Researcher: Which surface of the target, an acyl carrier protein from Hyphomicrobiales, does this nanobody cover?
The target sequence is MTESPDPERTIAKIIGEQLGHDPEKITTQTTLDSLGVNSLELVEIIMTIEEEYDIAIDIDTVSAADSIKTVGDLLELGKSMGIGTQ
The starting nanobody is EVQLQASGGGLVQAGGSLRLSCAASGRNFYIGLSAWFRQAPGKEREFVTAIRHEGPKTSYTDSVKGRFTISRDNAKNTVYLEMNSLKPEDTAVYYCATVGKEREEGHDPRHFRAYWGQGTQVTVSS

Here is the predicted structure of the unmutated complex.
Amino acid sequence: MTESPDPERTIAKIIGEQLGHDPEKITTQTTLDSLGVNSLELVEIIMTIEEEYDIAIDIDTVSAADSIKTVGDLLELGKSMGIGTQ
Amino acid sequence: EVQLQASGGGLVQAGGSLRLSCAASGRNFYIGLSAWFRQAPGKEREFVTAIRHEGPKTSYTDSVKGRFTISRDNAKNTVYLEMNSLKPEDTAVYYCATVGKEREEGHDPRHFRAYWGQGTQVTVSS
């Protein structure tokens, strides 16, 4: 097992397990709306990512309208905060 | 099914304080996260703060850091929002919400679901 699992797959697993979706069907192009992720679900996902990677994500940036629309957007935000450098 | 009851709103002068409560009730549920959102007239609902029901993690929007404190009493399934140094800009309907999982959902595996309470009005006069 690798020490640094692929962040895309880890985020897809978090979303799938939290919200009842098949992680293997989640890609960076998958929209959060199509997964039923609204403002509260997004806060839950963000805090789970922060816990998983022991990082801080700027919740105000995430809460800004239209800045985070896809799983890929979420992944890029996480990478900017340190995901994938561990 | 989780039901949320928010209370503690009211009218207060700028610089004052209020404490909101959000009591969760229902059978056999696990709460992962509780949060407060607010909606001022003519504006979209916005995130204020969140707390895990297990462990120390909290999150706050920048505009309330240092003034608002979220806390919990897990024995009562209740979350509190202590609001200090209130400003007229804090005037809004405050909604509590939770992400939770029902433990007794028969044969279906359950994932987290969102539950929202009724709002409580906070009005801060200048």

Modeller: A mostly helical, acidic face with exposed hydrophobic side chains. The structures and outcomes here are all predicted, not measured. Numbering runs sequentially along each chain, without an antibody scheme.

Researcher: The first step is L33F in CDR1, where leucine rests against the target's Val43, Glu44 and Met47. How does it compare with the start?

Modeller: It is predicted to bind far worse. No reliable pose emerges, perhaps because the ring is too bulky.

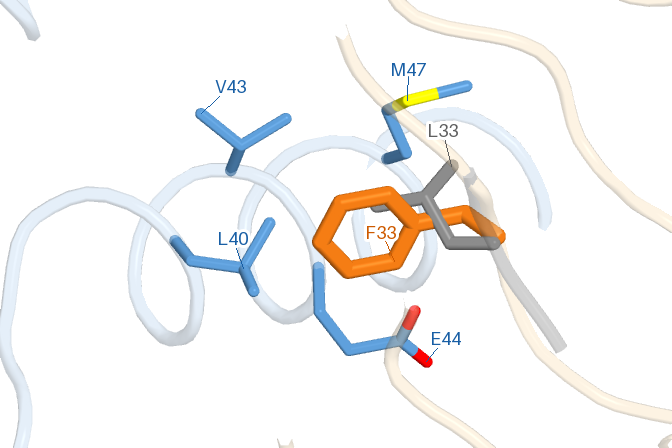
L33F laid onto the earlier pose near the target's Val43, Glu44 and Met47, with the old side chain gray, the new orange and target residues blue. Throughout, dashed lines are the polar contacts of just the one model drawn; a bond that most other predictions lack is treated as absent in the text.

Researcher: Ala97 in CDR3 touches the target's Leu40. Does A97I help or hurt?

Modeller: It hurts badly in the prediction. Isoleucine still meets Leu40, but the binder docks differently, suggesting little spare room.

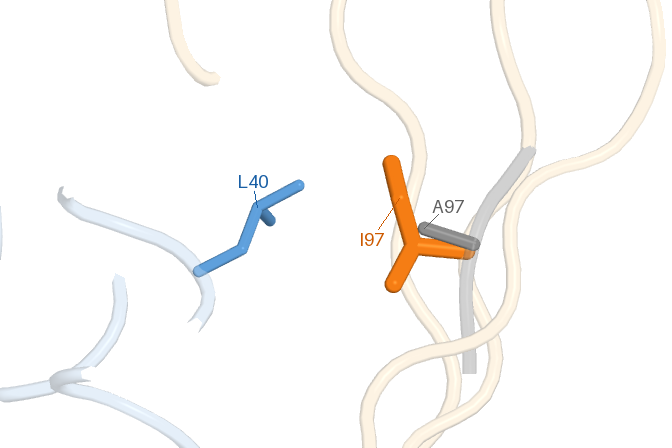
A97I by the target's Leu40, with the old binder laid onto the new pose.

Researcher: In CDR3, Thr98 grazes the target's Leu40 and Phe112 lies against its Gln18. Is T98I with F112W an improvement?

Modeller: No, a predicted step backward. Ile98 still only grazes Leu40, while in a different pose Trp112 bonds to Gln18's backbone and reaches Met47 and Thr48. Either change could be responsible.

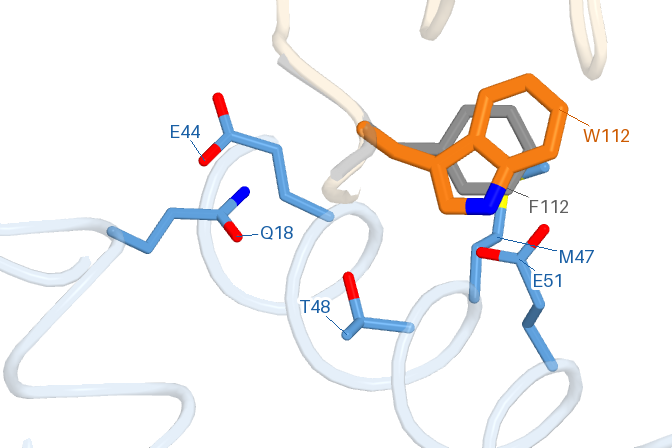
F112W near the target's Gln18, Met47 and Thr48, with the old binder laid onto the new pose.

Researcher: Lys57 in CDR2 touches the target's Met47, Glu50 and Glu51, forming a salt bridge with Glu50. Val99 in CDR3 touches its Leu40 and Glu44. Does K57H with V99T cost anything?

Modeller: No, predicted binding gains, making this the incumbent, our best so far. Both retain their packing, while His57 hydrogen-bonds to Glu50 and Glu51, and Thr99 to Glu44. Compact donors plausibly suit these carboxylates, though the credit cannot be divided.

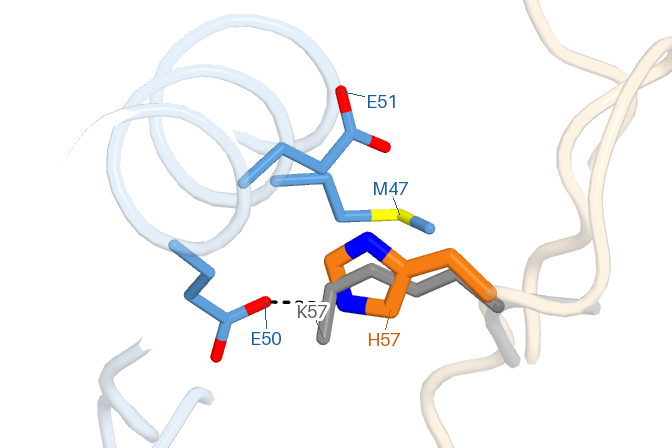
K57H beside the target's Met47, Glu50 and Glu51.

Researcher: Ala114 in CDR3 brushes the target's Leu40 and Glu41. Will A114D let the binder engage more strongly?

Modeller: No, about as strongly in the model, so alanine stays. Aspartate touches Leu40 and hydrogen-bonds to the target's Asn38, but repulsion from Glu41 may cancel the benefit.

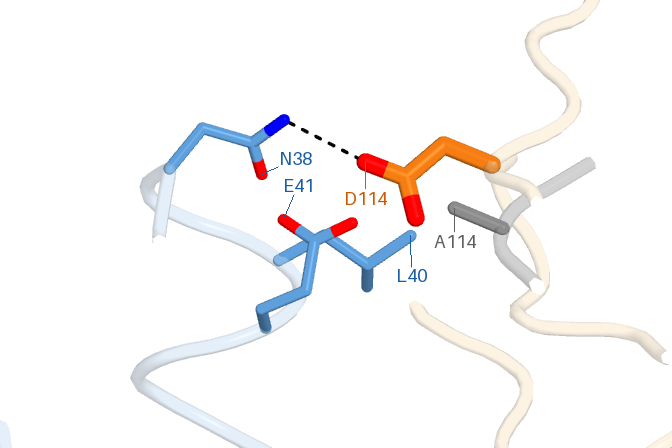
A114D among the target's Asn38, Leu40 and Glu41.

Researcher: Ala50 in CDR2 skims the target's Val43 and Met47, and Thr98 its Leu40. How does A50L with T98Y compare with the incumbent?

Modeller: Predicted binding is far worse. Leu50 presses on Val43, Tyr98 finds no steady partner, and the pose shifts, taking the binder's Phe47 off the target's Val43 and Ile59. Added bulk is a plausible cause.

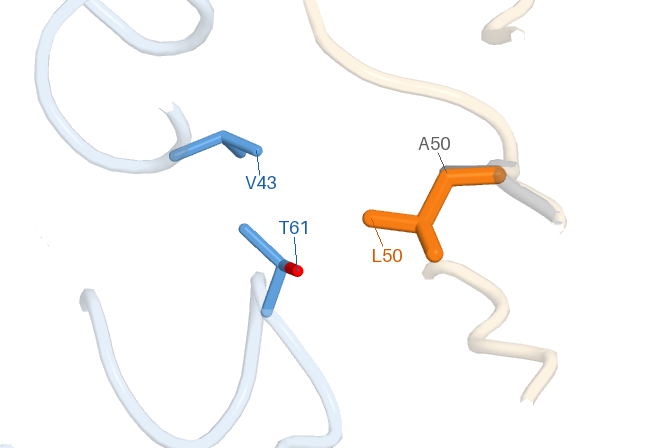
A50L near the target's Val43 and Thr61, with the old binder laid onto the new pose.

Researcher: The binder's Phe112 shares a backbone hydrogen bond with the target's Gln18. Does F112Y help or hurt?

Modeller: It is predicted to help, and becomes the incumbent. Tyrosine hydrogen-bonds to Gln18 and Glu44 and nestles against Gln18, Leu19 and Glu41. Its hydroxyl probably anchors the ring in these polar surroundings.

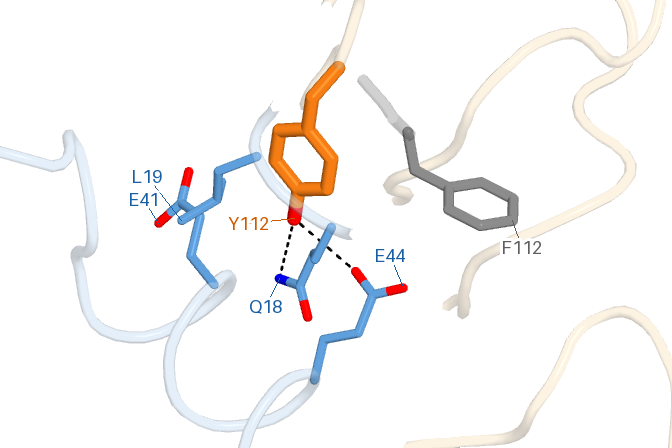
F112Y among the target's Gln18, Leu19, Glu41 and Glu44.

Researcher: Gly32 in CDR1 hardly reaches the target's Glu44. Is G32R an improvement?

Modeller: Yes, a predicted improvement, and it is carried forward. Arginine lies against Glu44 and forms a salt bridge, which apparently outweighs the binder's Leu33 leaving the target's Val43.

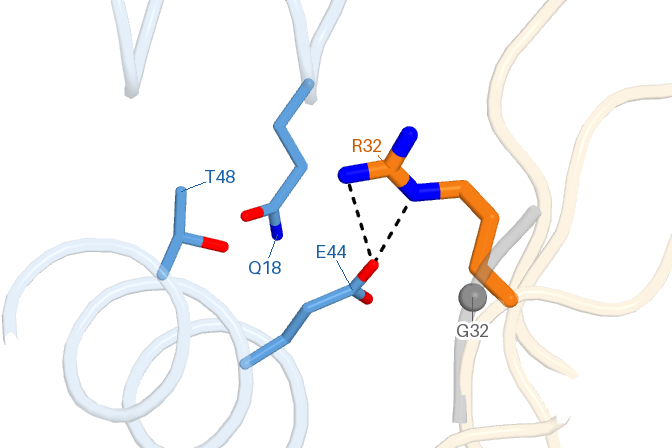
G32R near the target's Gln18, Glu44 and Thr48.

Researcher: The binder's Thr99 touches the target's Leu40 and hydrogen-bonds to Glu44. Does T99R cost anything?

Modeller: Yes, some predicted binding is lost. Arginine gains a salt bridge to Glu44 and bonds to Gln18's backbone, but the binder's Tyr112 loses hold of Gln18. The long side chain may crowd a site already well served.

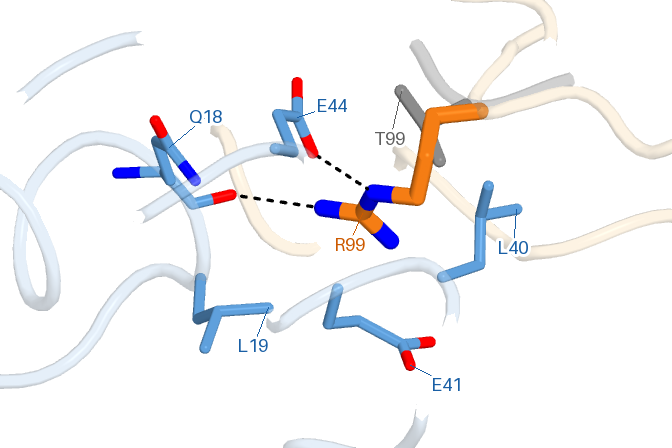
T99R among the target's Gln18, Leu40, Glu41 and Glu44.

Researcher: Arg52 in CDR2 forms salt bridges with the target's Glu44 and Glu51 and hydrogen-bonds to Thr48. Will R52S strengthen engagement?

Modeller: No, the model has it engaging much less strongly. Serine merely brushes Met47, presumably lacking the reach and charge to span the glutamates.

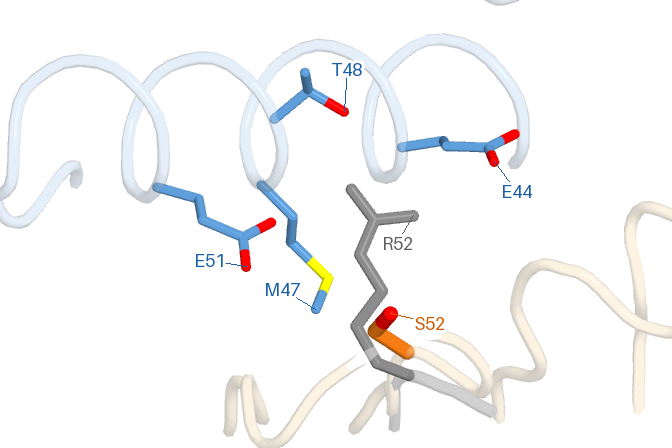
R52S near the target's Glu44, Met47, Thr48 and Glu51.

Researcher: How does L33I with R52L compare? The binder's Leu33 touches the target's Glu44 and Met47, and Arg52 makes those same polar links.

Modeller: It is expected to bind far worse. Ile33 touches Val43 and Glu44, and Leu52 touches Met47. Losing the salt bridges could suffice to explain this, so isoleucine's own effect is unknown.

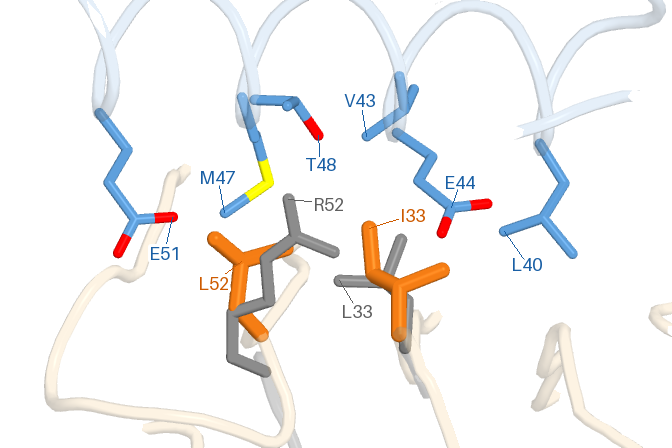
L33I and R52L near the target's Val43, Glu44, Met47 and Glu51.

Researcher: Thr58 in CDR2 just grazes the target's Met47. Does T58Y help or hurt?

Modeller: It hurts, by prediction. Tyrosine also only grazes Met47, so local contacts offer no explanation, though elsewhere the binder's Tyr112 lets go of the target's Gln18.

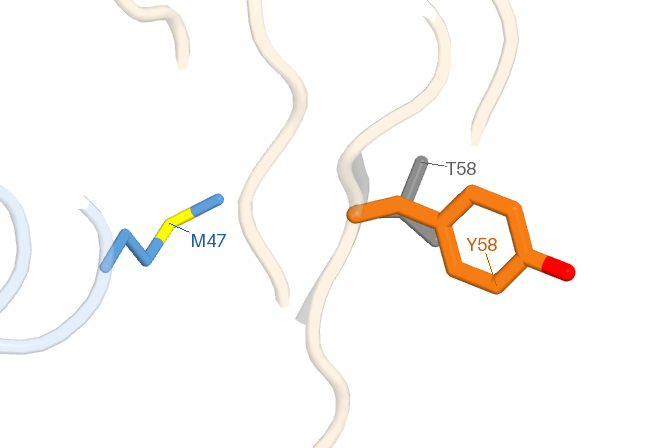
T58Y beside the target's Met47.

Researcher: The binder's Ala97 still touches the target's Leu40. Is A97I an improvement on the present incumbent?

Modeller: No, a large predicted step backward again. Isoleucine keeps that contact, but the binder's Arg32 loses packing on Glu44 and Tyr112 its bond to Gln18. The extra bulk may disturb the surrounding fit.

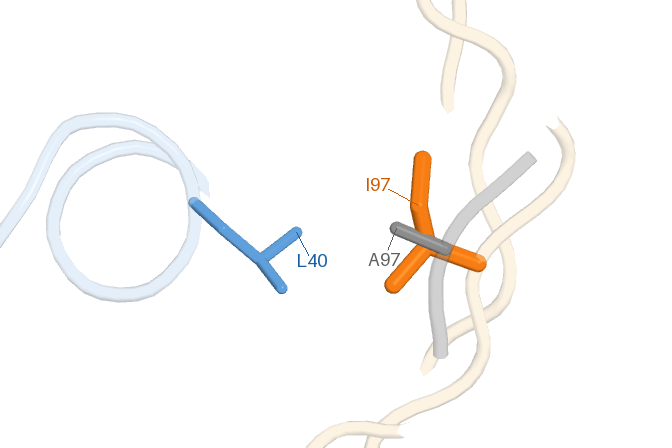
A97I against the target's Leu40.

Researcher: The binder's His57 hydrogen-bonds to the target's Glu50 and Glu51, and both it and Ser59 touch Met47. Does H57M with S59V cost anything?

Modeller: Yes, much predicted binding is lost. Met57 keeps the packing without the hydrogen bonds, Val59 adds contact with the target's Ile59, and the binder's Arg52 loses its bridge to Glu44. Hydrophobic contact seems a poor substitute here, though neither change is isolated.

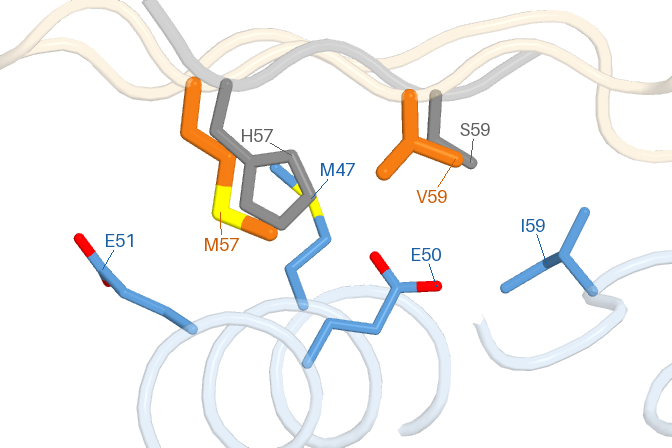
H57M and S59V near the target's Met47, Glu50, Glu51 and Ile59.

Researcher: The binder's Thr99 and Tyr112 both hydrogen-bond to the target's Glu44, and Tyr112 also to Gln18. Will T99Y with Y112L strengthen engagement?

Modeller: No, it is predicted to be much weaker. Tyr99 lies against Leu40, Glu41 and Glu44, and Leu112 touches only Gln18. Neither forms a hydrogen bond, which probably matters.

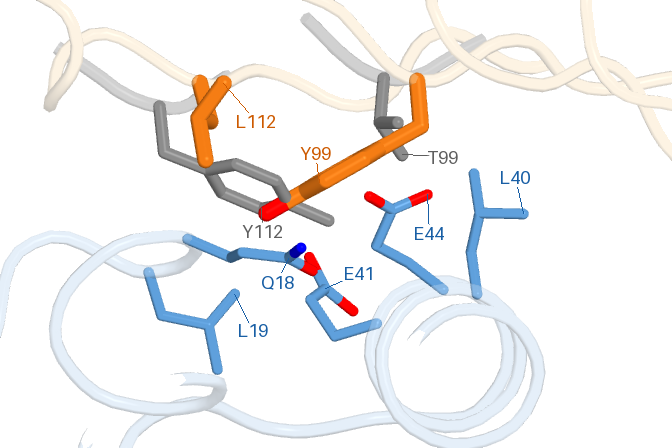
T99Y and Y112L near the target's Gln18, Leu40, Glu41 and Glu44.

Researcher: Starting from those same contacts, how does T99H with Y112F compare?

Modeller: Far worse in predicted binding. His99 bonds to the target's Glu44 but leaves Leu40, and Phe112 has no steady contact. That fits the hydroxyl's earlier benefit, though histidine may share the blame.

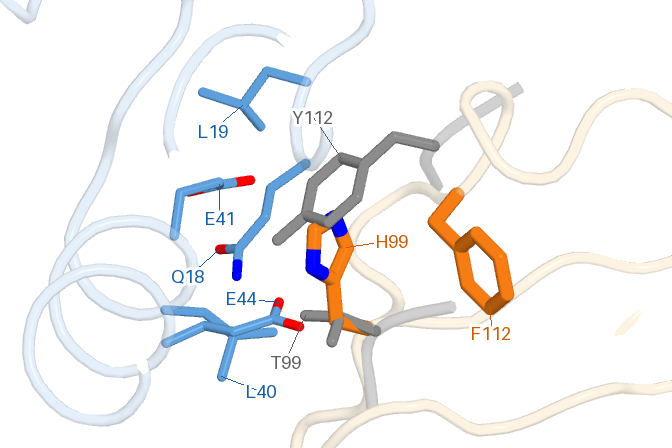
T99H and Y112F near the target's Gln18, Leu40 and Glu44.

Researcher: Lys101 in CDR3 hydrogen-bonds to the backbone of the target's Glu17. Does K101N help or hurt?

Modeller: Neither, in the prediction, so lysine stays. Asparagine makes no lasting contact, suggesting that bond contributes little.

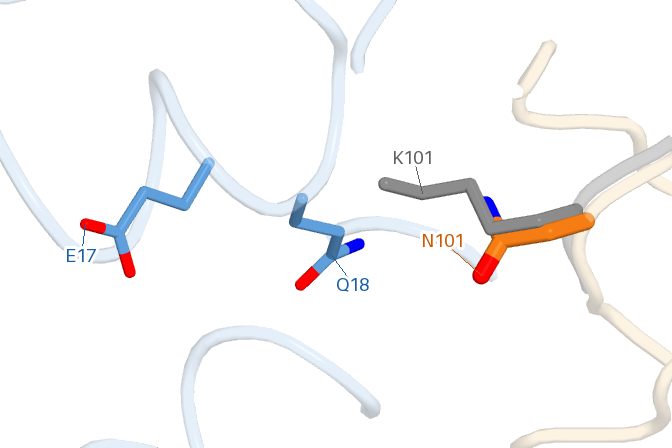
K101N near the target's Glu17 and Gln18.

Researcher: The binder's Ala50 skims the target's Val43 and Met47, while Tyr112 bonds to Gln18 and Glu44. Is A50P with Y112H an improvement?

Modeller: No, a large step backward in the model. Pro50 packs against Val43 and Met47, and His112 keeps the bond to Glu44 but not to Gln18. The binder's Ser59 and Thr61 also lose contacts, perhaps because proline distorts their neighbouring strand, but either change may be responsible.

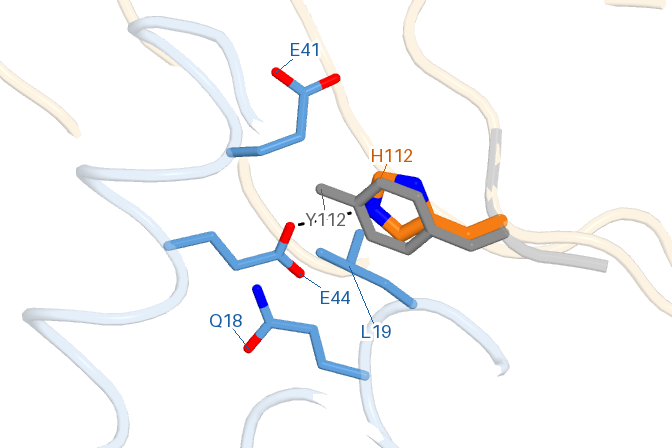
Y112H among the target's Gln18, Leu19, Glu41 and Glu44.

Researcher: Which design comes out best overall?

Modeller: The one carrying G32R, K57H, V99T and F112Y, predicted with a confident interface to bind far better than the start.
Its sequence is EVQLQASGGGLVQAGGSLRLSCAASGRNFYIRLSAWFRQAPGKEREFVTAIRHEGPHTSYTDSVKGRFTISRDNAKNTVYLEMNSLKPEDTAVYYCATTGKEREEGHDPRHYRAYWGQGTQVTVSS

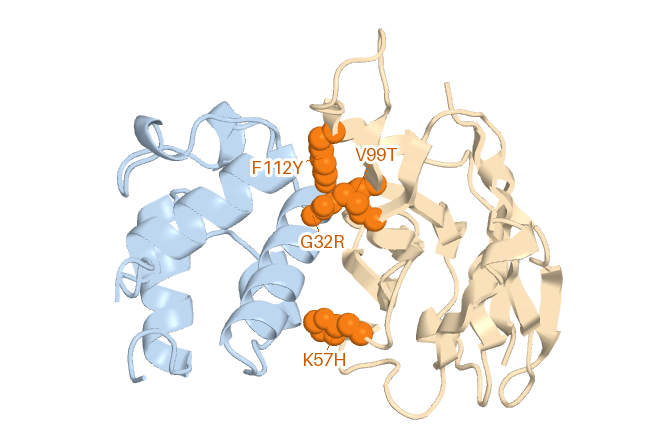
The final complex, with the target pale blue, the binder pale orange and the changed side chains as orange spheres.

Researcher: What does this target want from a binder?

Modeller: The predictions favor hydrogen-bond donors and well-placed positive charges around its glutamates. The binder's Arg32, Arg52, Thr99 and Tyr112 converge on the target's Glu44. Arg52 also reaches Glu51, His57 serves Glu50 and Glu51, and Tyr112 holds Gln18.

The target's hydrophobic Leu40, Val43, Met47 and Ile59 are covered by the binder's Leu33, small Ala97 and framework aromatics Phe37, Phe47 and Trp116, those three being untested.

The predictions argue against extra bulk at binder positions 33, 58, 97 and 99, and less clearly at 50 and 98. They also disfavor giving up Arg52's salt bridges, Tyr112's hydroxyl or, probably, His57's hydrogen bonds. Even a new salt bridge can lower predicted binding when existing contacts are lost with it.